# Substitutions in a minibinder against a NUDIX hydrolase

Target, a NUDIX hydrolase: MARYPQILSVHLFLLRDDEILLQLRKNTGYRDGCWSVIAGHVEAKESATNAMMREAKEESGILLDSKDLVLVHVMHRFENQERVDFFFKANKWKGEPVIMEPNKAGALEWVRLSELPYNVVPYVKQAIELGLKKGQIYSEYGWT

Starting minibinder, 64 residues: MKLRDLTAKQWRALAEMPEFPEKYEAFFKKNGLDEDSPDYDPVNDALIAAHPELKELLEIAAKV

The predicted pose of the binder on its target:
């Protein structure tokens, strides 16, 4: 009997003062034109922490240290496939974030947490509100 | 002009027009698409076909 697979993804809340780094989705085929965060799938034989460091470097060129990553939220999400989303925060890194994948990202911007754009990807907005702002460890999205 | 032809600046201008993200979101949900759906260009071509008024927004963004 097959077990139900879960797609694992990691998401970065990169924080500076009262701001979070947002990334405008472009040419991805999923919620393009909406703001998200640096994120990606966990690959085979890769830990979530290592995936987070890898994705941050690949998408923005910054270097994270695993000791500076703090898991702030876990989401069990259903969007056509079953997914487990890890959300890390970091407020220390090396380098300046720049768009490293210009075909898939339209902008990188520091945005005040009190003034999020209207078009943040909905599950990401939920994780910011419940996880980052309210300190909730766990939530669910899309099961109903 | 197609969505894939926009520069990053033009794309951002389009994304800031609320009609575009709203139509995209509704289309995405209606068609059961997710972050692993195949092929960006057929999805965006279908979006424009379903919402021809978006061509005017595309023209405005293309002037940026």
């Amino acid at each position: 009997m097959a077990r139900y697979p879960q797609i694992l993804s990691v998401h970065l809340f990169l924080l500076r003062d009262d701001e979070i780094l947002l990334q405008l989705r472009k040419n991805t085929g999923y919620r393009d034109g909406c703001w998200s965060v640096i994120a990606g799938h966990v690959e085979a034989k890769e830990s979530a922490t290592n995936a987070m460091m890898r994705e941050a470097k690949e998408e923005s060129g910054i270097l994270l240290d695993s000791k500076d990553l703090v898991l702030v939220h876990v989401m069990h999400r259903f969007e056509n496939q079953e997914r487990v989303d890890f959300f890390f925060k970091a407020n220390k890194w090396k380098g300046e974030p720049v768009i490293m994948e210009p075909n898939k990202a339209g902008a990188l911007e520091w945005v005040r947490l009190s003034e999020l754009p209207y078009n943040v990807v909905p599950y990401v907005k939920q994780a910011i509100e419940l996880g980052l702002k309210k300190g909730q460890i766990y939530s669910e999205y899309g099961w109903t | 002009m197609k969505l894939r032809d926009l520069t990053a600046k033009q794309w951002r201008a389009l994304a800031e027009m609320p009609e575009f993200p709203e139509k995209y979101e509704a289309f995405f949900k209606k068609n059961g698409l997710d972050e692993d759906s195949p092929d960006y260009d057929p999805v965006n071509d279908a979006l424009i076909a379903a919402h021809p008024e978006l061509k005017e927004l595309l023209e405005i963004a293309a002037k940026v």

The site includes the target's K26–D32 loop, the hydrophobic side chains of L24, W35 and Y118, the acidic E109, and a polar stretch from R77 to R83. All structures and binding outcomes here come from computation rather than measurement. Each variant is built on and compared with the template, meaning the best design so far.

## The binder's first two helices

The first variant is L6Q/F20Y, in the binder's opening loop and helix 2. The starting design has no reliably modelled position on the target, so neither old residue has assignable contacts. Predicted affinity falls. The variant cannot be placed reliably either, leaving no structural explanation.

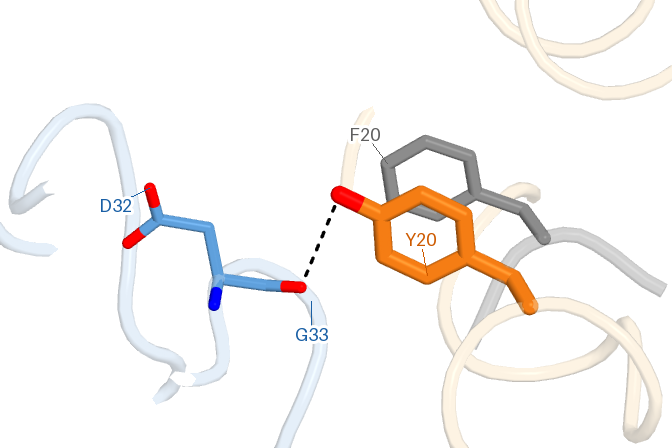
F20Y is shown with the old side chain in gray, the new one in orange, and target D32 and G33 in blue. The close-ups each come from a single predicted structure, whose polar contacts are dashed; the discussion ignores those that don't recur across predictions.

A8D puts a carboxylate on helix 1, replacing an alanine whose contacts are likewise unknown. This variant comes out ahead in the prediction and becomes the template. The binder now has a well-defined pose, with D8 forming a salt bridge to target K26 and resting against target G106. Pairing a short acid with that lysine plausibly helps fix the helix in place.

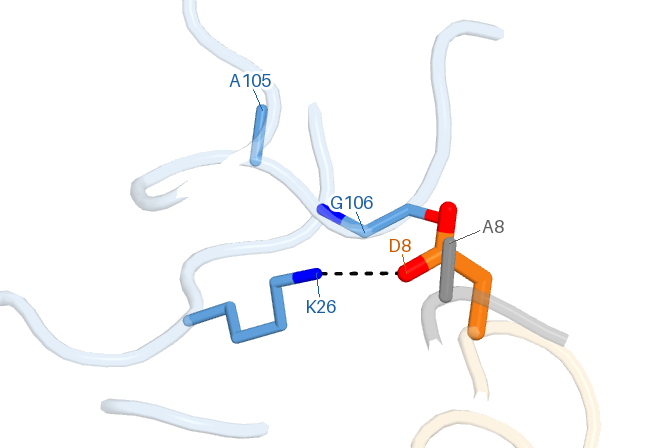
A8D is shown with target K26, A105 and G106.

R12W/E25Q changes two charged residues. In helix 1, R12 lies against target L24 and W35 and pairs with target E109. In helix 2, E25 meets target R31 through a salt bridge, packing and a hydrogen bond to its backbone. Predicted affinity falls sharply, and the pose becomes uncertain. Neither replacement can form a salt bridge, which probably matters, but their effects cannot be separated.

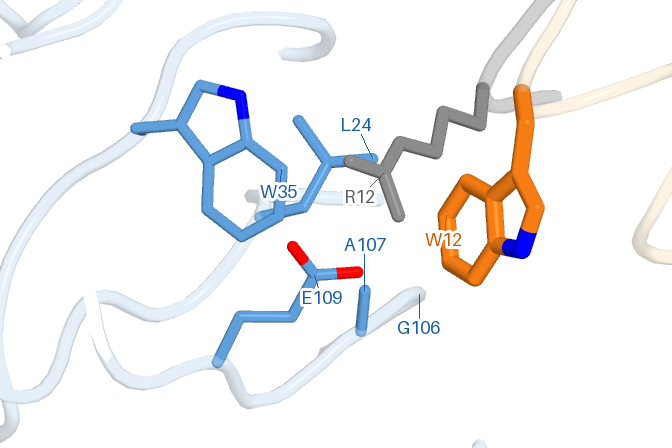
R12W is overlaid on the template's pose near target L24, W35 and E109.

R12Q alone replaces the arginine spanning target L24, W35 and E109. The variant is far inferior by the score and has no dependable pose. Arginine seems suited to this spot because its long aliphatic stem can cover hydrophobic surface while its charged tip reaches the acid. Glutamine is shorter and neutral.

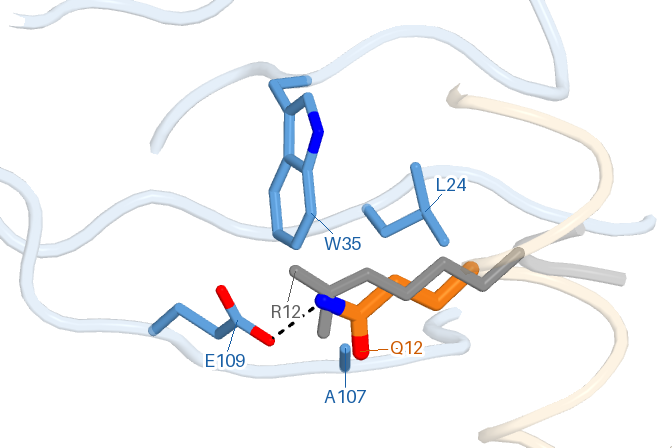
R12Q is shown with target L24, W35, A107 and E109.

## The binder's central loop and flanking helices

Next is A15H/D34Q. A15, in helix 1, sits against target L24 and G33, and its backbone hydrogen-bonds to target Y118. The loop residue D34 hydrogen-bonds to target N80 and pairs with target R83. The variant comes out far behind in the prediction, with no trustworthy placement. Histidine may crowd the space that alanine fits, the amide may be a poor partner for R83, or both.

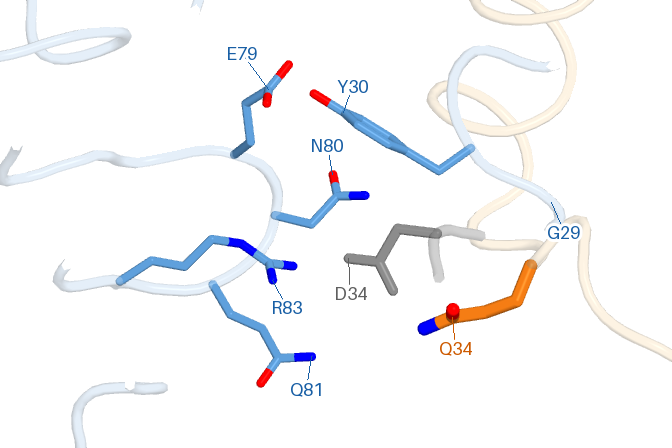
D34Q is overlaid on the template's pose near target N80, Q81 and R83.

K29R/Y40P alters residues in helices 2 and 3 that make no consistent contact with the target. Predicted affinity rises, and both substitutions join the template. R29 forms a salt bridge with target E79, although it also approaches the positive target R31, and P40 fits against target N27 and T28.

Elsewhere, binder Y24 gains packing with target Y30 and hydrogen bonds to the target backbone at G29 and Y30. Binder E25 keeps only its salt bridge to target R31, and binder F28 leaves target G29. A better fit along this target loop could explain the gain, but neither substitution can be credited alone.

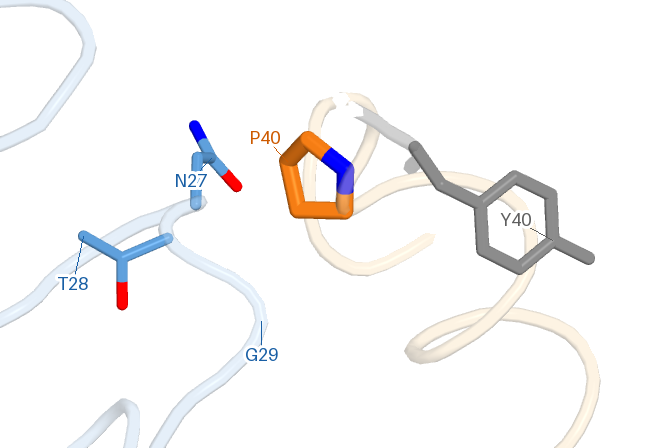
Y40P is shown with target N27, T28 and G29, with the old binder overlaid on the new pose.

R12M/E35D changes the arginine at target L24, W35 and E109 together with a loop glutamate. E35 lies against target Y30 and R83 and forms salt bridges to target R77 and R83, with the acidic target E79 nearby. By the score this variant is greatly inferior, and its binding mode is unresolved. Methionine offers a hydrophobic stem without a charge, while aspartate may be too short to reach both arginines. Either could be responsible.

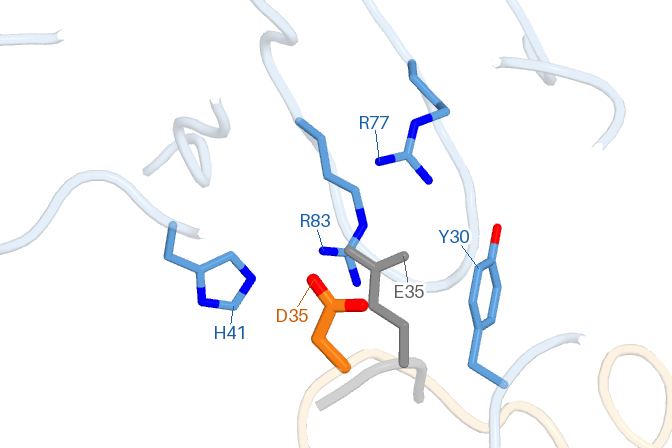
E35D is overlaid on the template's pose near target Y30, H41, R77 and R83.

## The binder's N-terminal loop and helix 1

R4S shortens a loop residue that only grazes target N27. Predicted affinity falls. S4 has no persistent partner, while binder D36 gains a hydrogen bond to target Q81. These small changes do not clearly explain the loss.

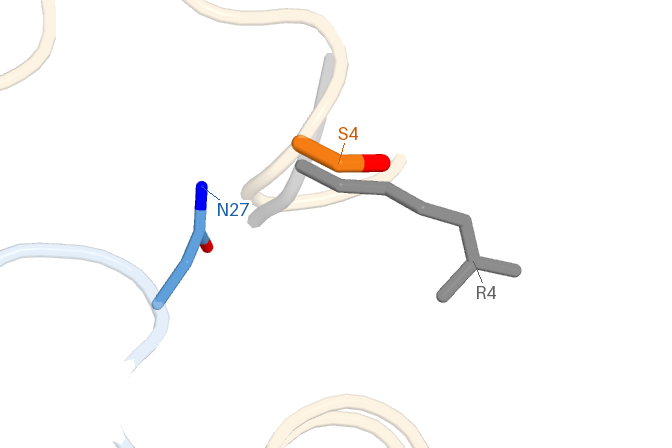
R4S is shown beside target N27.

R12Q now appears on the template carrying K29R/Y40P, where R12 still touches target L24, W35 and E109. It comes out behind in the prediction. This time the pose is interpretable: Q12 keeps the L24 contact, loses W35, and makes a hydrogen bond to E109 in place of the salt bridge. Binder Y24 also loses its recently gained contacts, although binder E25, F28 and D36 pick up others. The result supports the idea that position 12 needs both reach and charge.

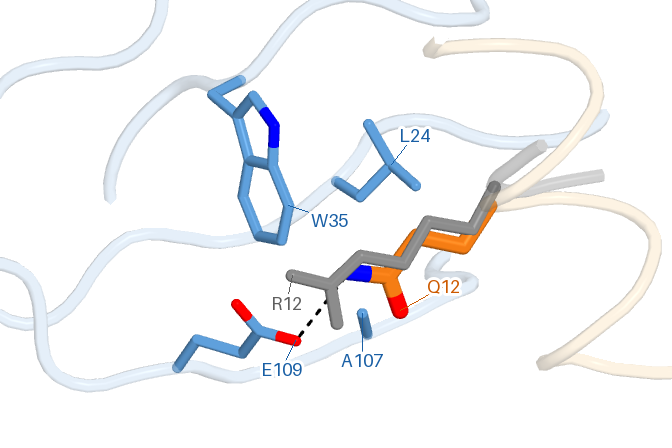
R12Q is drawn among target L24, W35, A107 and E109.

D8E/R12M alters both salt bridges of helix 1, from D8 to target K26 and from R12 to target E109. Predicted affinity falls steeply, and the binder can no longer be placed with confidence. Disturbing two anchors on one helix is a plausible cause, though this pair does not show how much each contributes.

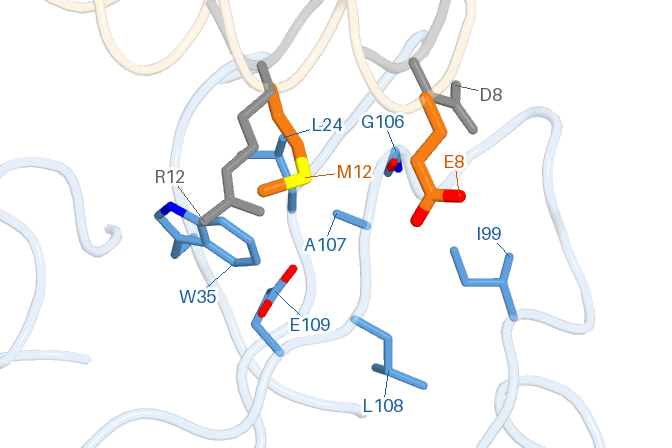
The D8E/R12M close-up includes target L24, W35, G106 and E109.

## Contacts along the target's K26–D32 loop

Y24F/E25K changes neighbors in helix 2. Y24 lies along target G29 through D32, hydrogen-bonding to D32 and to the backbone of G29 and Y30, while E25 pairs with target R31. The variant comes out a long way behind in the prediction and lacks a reliable pose. Phenylalanine has no hydroxyl to offer, and lysine would bring a positive charge toward R31. Both are likely liabilities, but neither is tested alone.

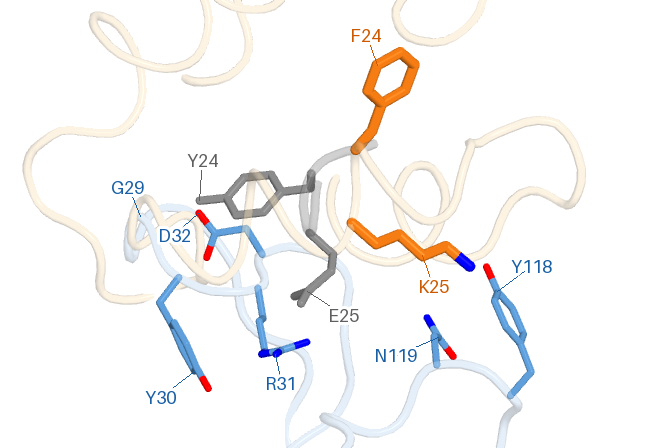
Y24F/E25K is overlaid on the template's pose near target G29, Y30, R31 and D32.

D8E by itself adds one methylene to the acid that meets target K26 and G106. It is inferior by the score. E8 only brushes target K26, P102, A105 and G106, and the salt bridge is gone. Since the charge is unchanged, geometry is the likely reason: aspartate appears to hold its carboxylate at a more suitable distance.

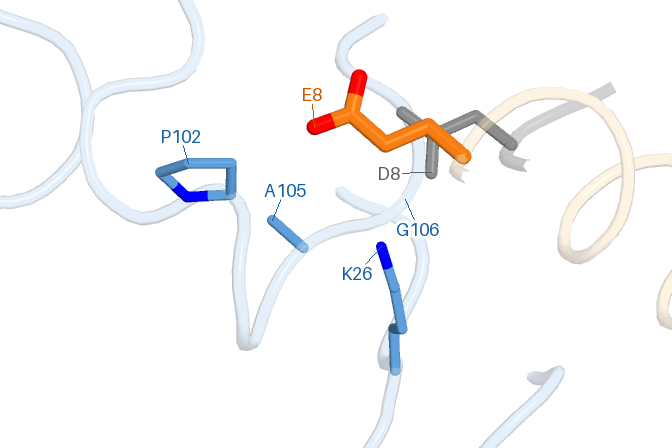
D8E is shown with target K26, P102, A105 and G106.

In R12H/F20I, the arginine at target L24, W35 and E109 changes along with a helix 2 phenylalanine that lightly touches target D32 and G33. There is a large fall in predicted affinity, and no clear pose emerges. Histidine is short and mostly neutral, so this fits the other substitutions at position 12, although F20I may contribute.

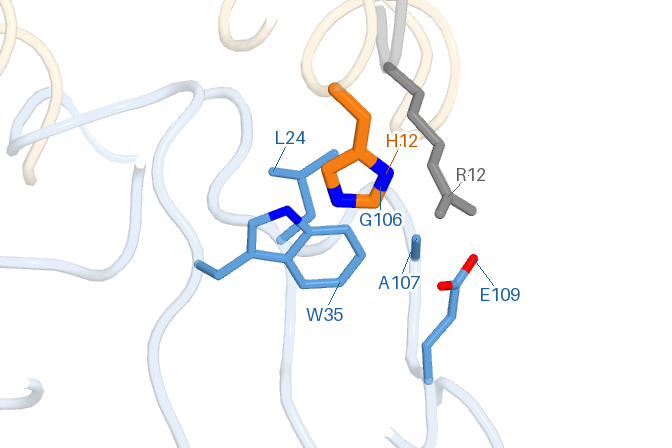
R12H is overlaid on the template's pose near target L24, W35 and E109.

## Around target Y118, R83 and the interface rim

E16N/E35R replaces two glutamates. E16, in helix 1, skims target Y118, whereas E35 contacts target Y30 and bridges target R77 and R83. The variant comes out behind in the prediction. N16 stays marginal, near target Y118 and N119, and R35 finds no stable partner. Binder D34 and D36 lose hydrogen bonds to target N80 and H41, respectively, and binder R12 comes off target W35. Reversing the charge beside two target arginines is a plausible cause, though it is not isolated here.

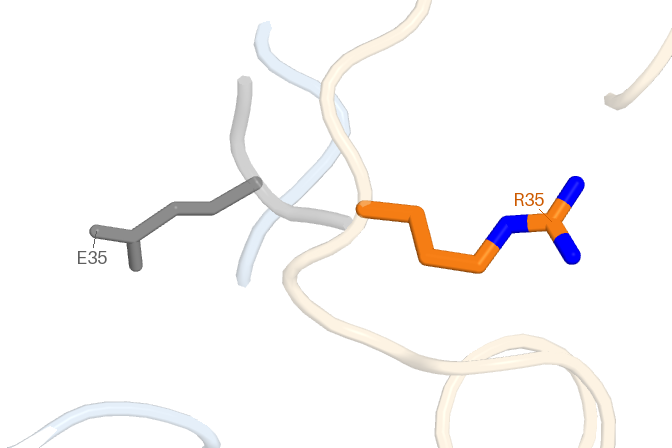
E35R is shown with the old binder overlaid on the new pose and no target residue close enough to draw.

E16A trims the glutamate that skims target Y118. Predicted affinity rises, and A16 is carried forward. The alanine makes similarly faint contact with Y118. Binder N44 gains a hydrogen bond to target D32, while binder W11 loses contacts with target L24 and R25, and binder D34 loses its bond to target N80. These shifts offer no clear explanation, though alanine's preference for helices may help.

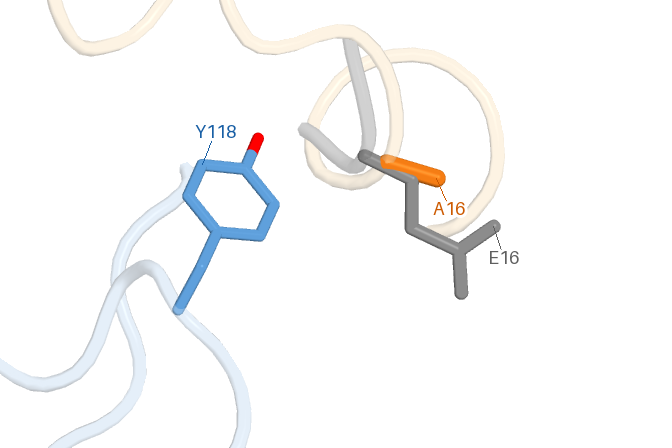
E16A is shown beside target Y118.

P42A/H51N changes a helix 3 proline and a loop histidine, neither in regular contact with the target. The variant is far superior by the score and becomes the template. The new residues make no steady contact either. Binder P40 loses target N27 and binder R29 sits close to target R31, so the contacts do not account for the gain. Replacing a helical proline may stabilize the binder's fold, but H51N could matter too.

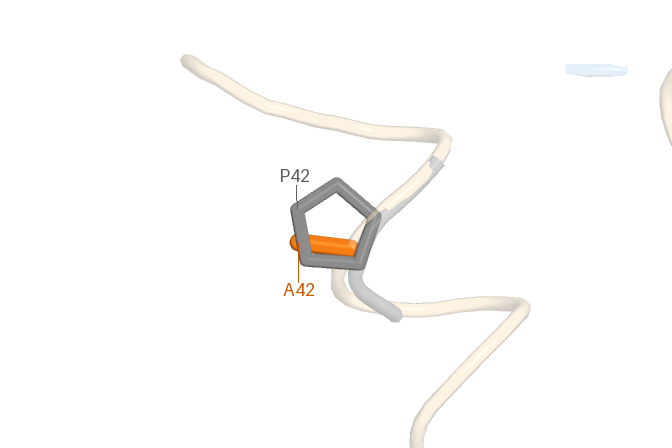
P42A is shown with no target residue near enough to draw.

## The whole interface

The best design carries A8D/E16A/K29R/Y40P/P42A/H51N. It comes out far ahead of the start in the prediction, and its interface is modelled with confidence.

Final sequence: MKLRDLTDKQWRALAAMPEFPEKYEAFFRKNGLDEDSPDPDAVNDALIAANPELKELLEIAAKV

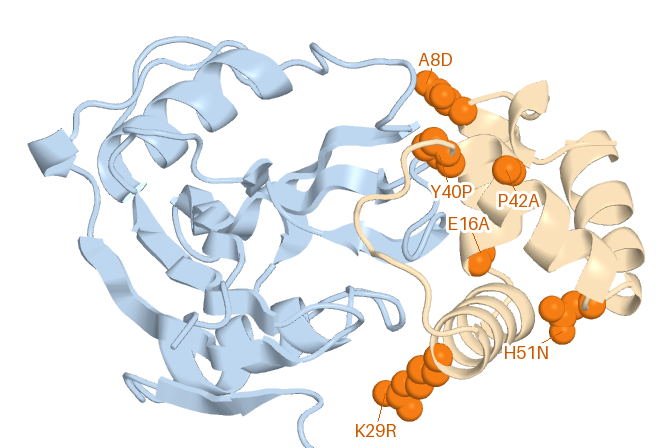
The final complex has the target in pale blue, the binder in pale orange, and side chains that differ from the start as orange spheres.

The predictions favor a binder that matches this target's charges with side chains of suitable length. The clearest cases, supported by single substitutions, are aspartate at position 8 for target K26 and arginine at 12 for target W35 and E109. Contacts and paired substitutions also support glutamate at 25 for target R31, and an acidic D34–E35–D36 loop facing target H41, R77 and R83.

Between those charges, the models favor tyrosine at 24 to hydrogen-bond along target G29–D32, and a small residue at 15 against target L24 and G33. Binder W11, F28, P40 and V43 add packing on the target's K26–D32 loop, while binder P18 and P21 cover target Y118. At the margins, arginine at 4, alanine at 16 and the A42/N51 pair are preferred for less certain reasons.

The changes to avoid, by these predictions, are those that remove or reverse a paired charge. Even conservative swaps deserve caution when they alter an acid's reach or delete a hydrogen-bonding hydroxyl.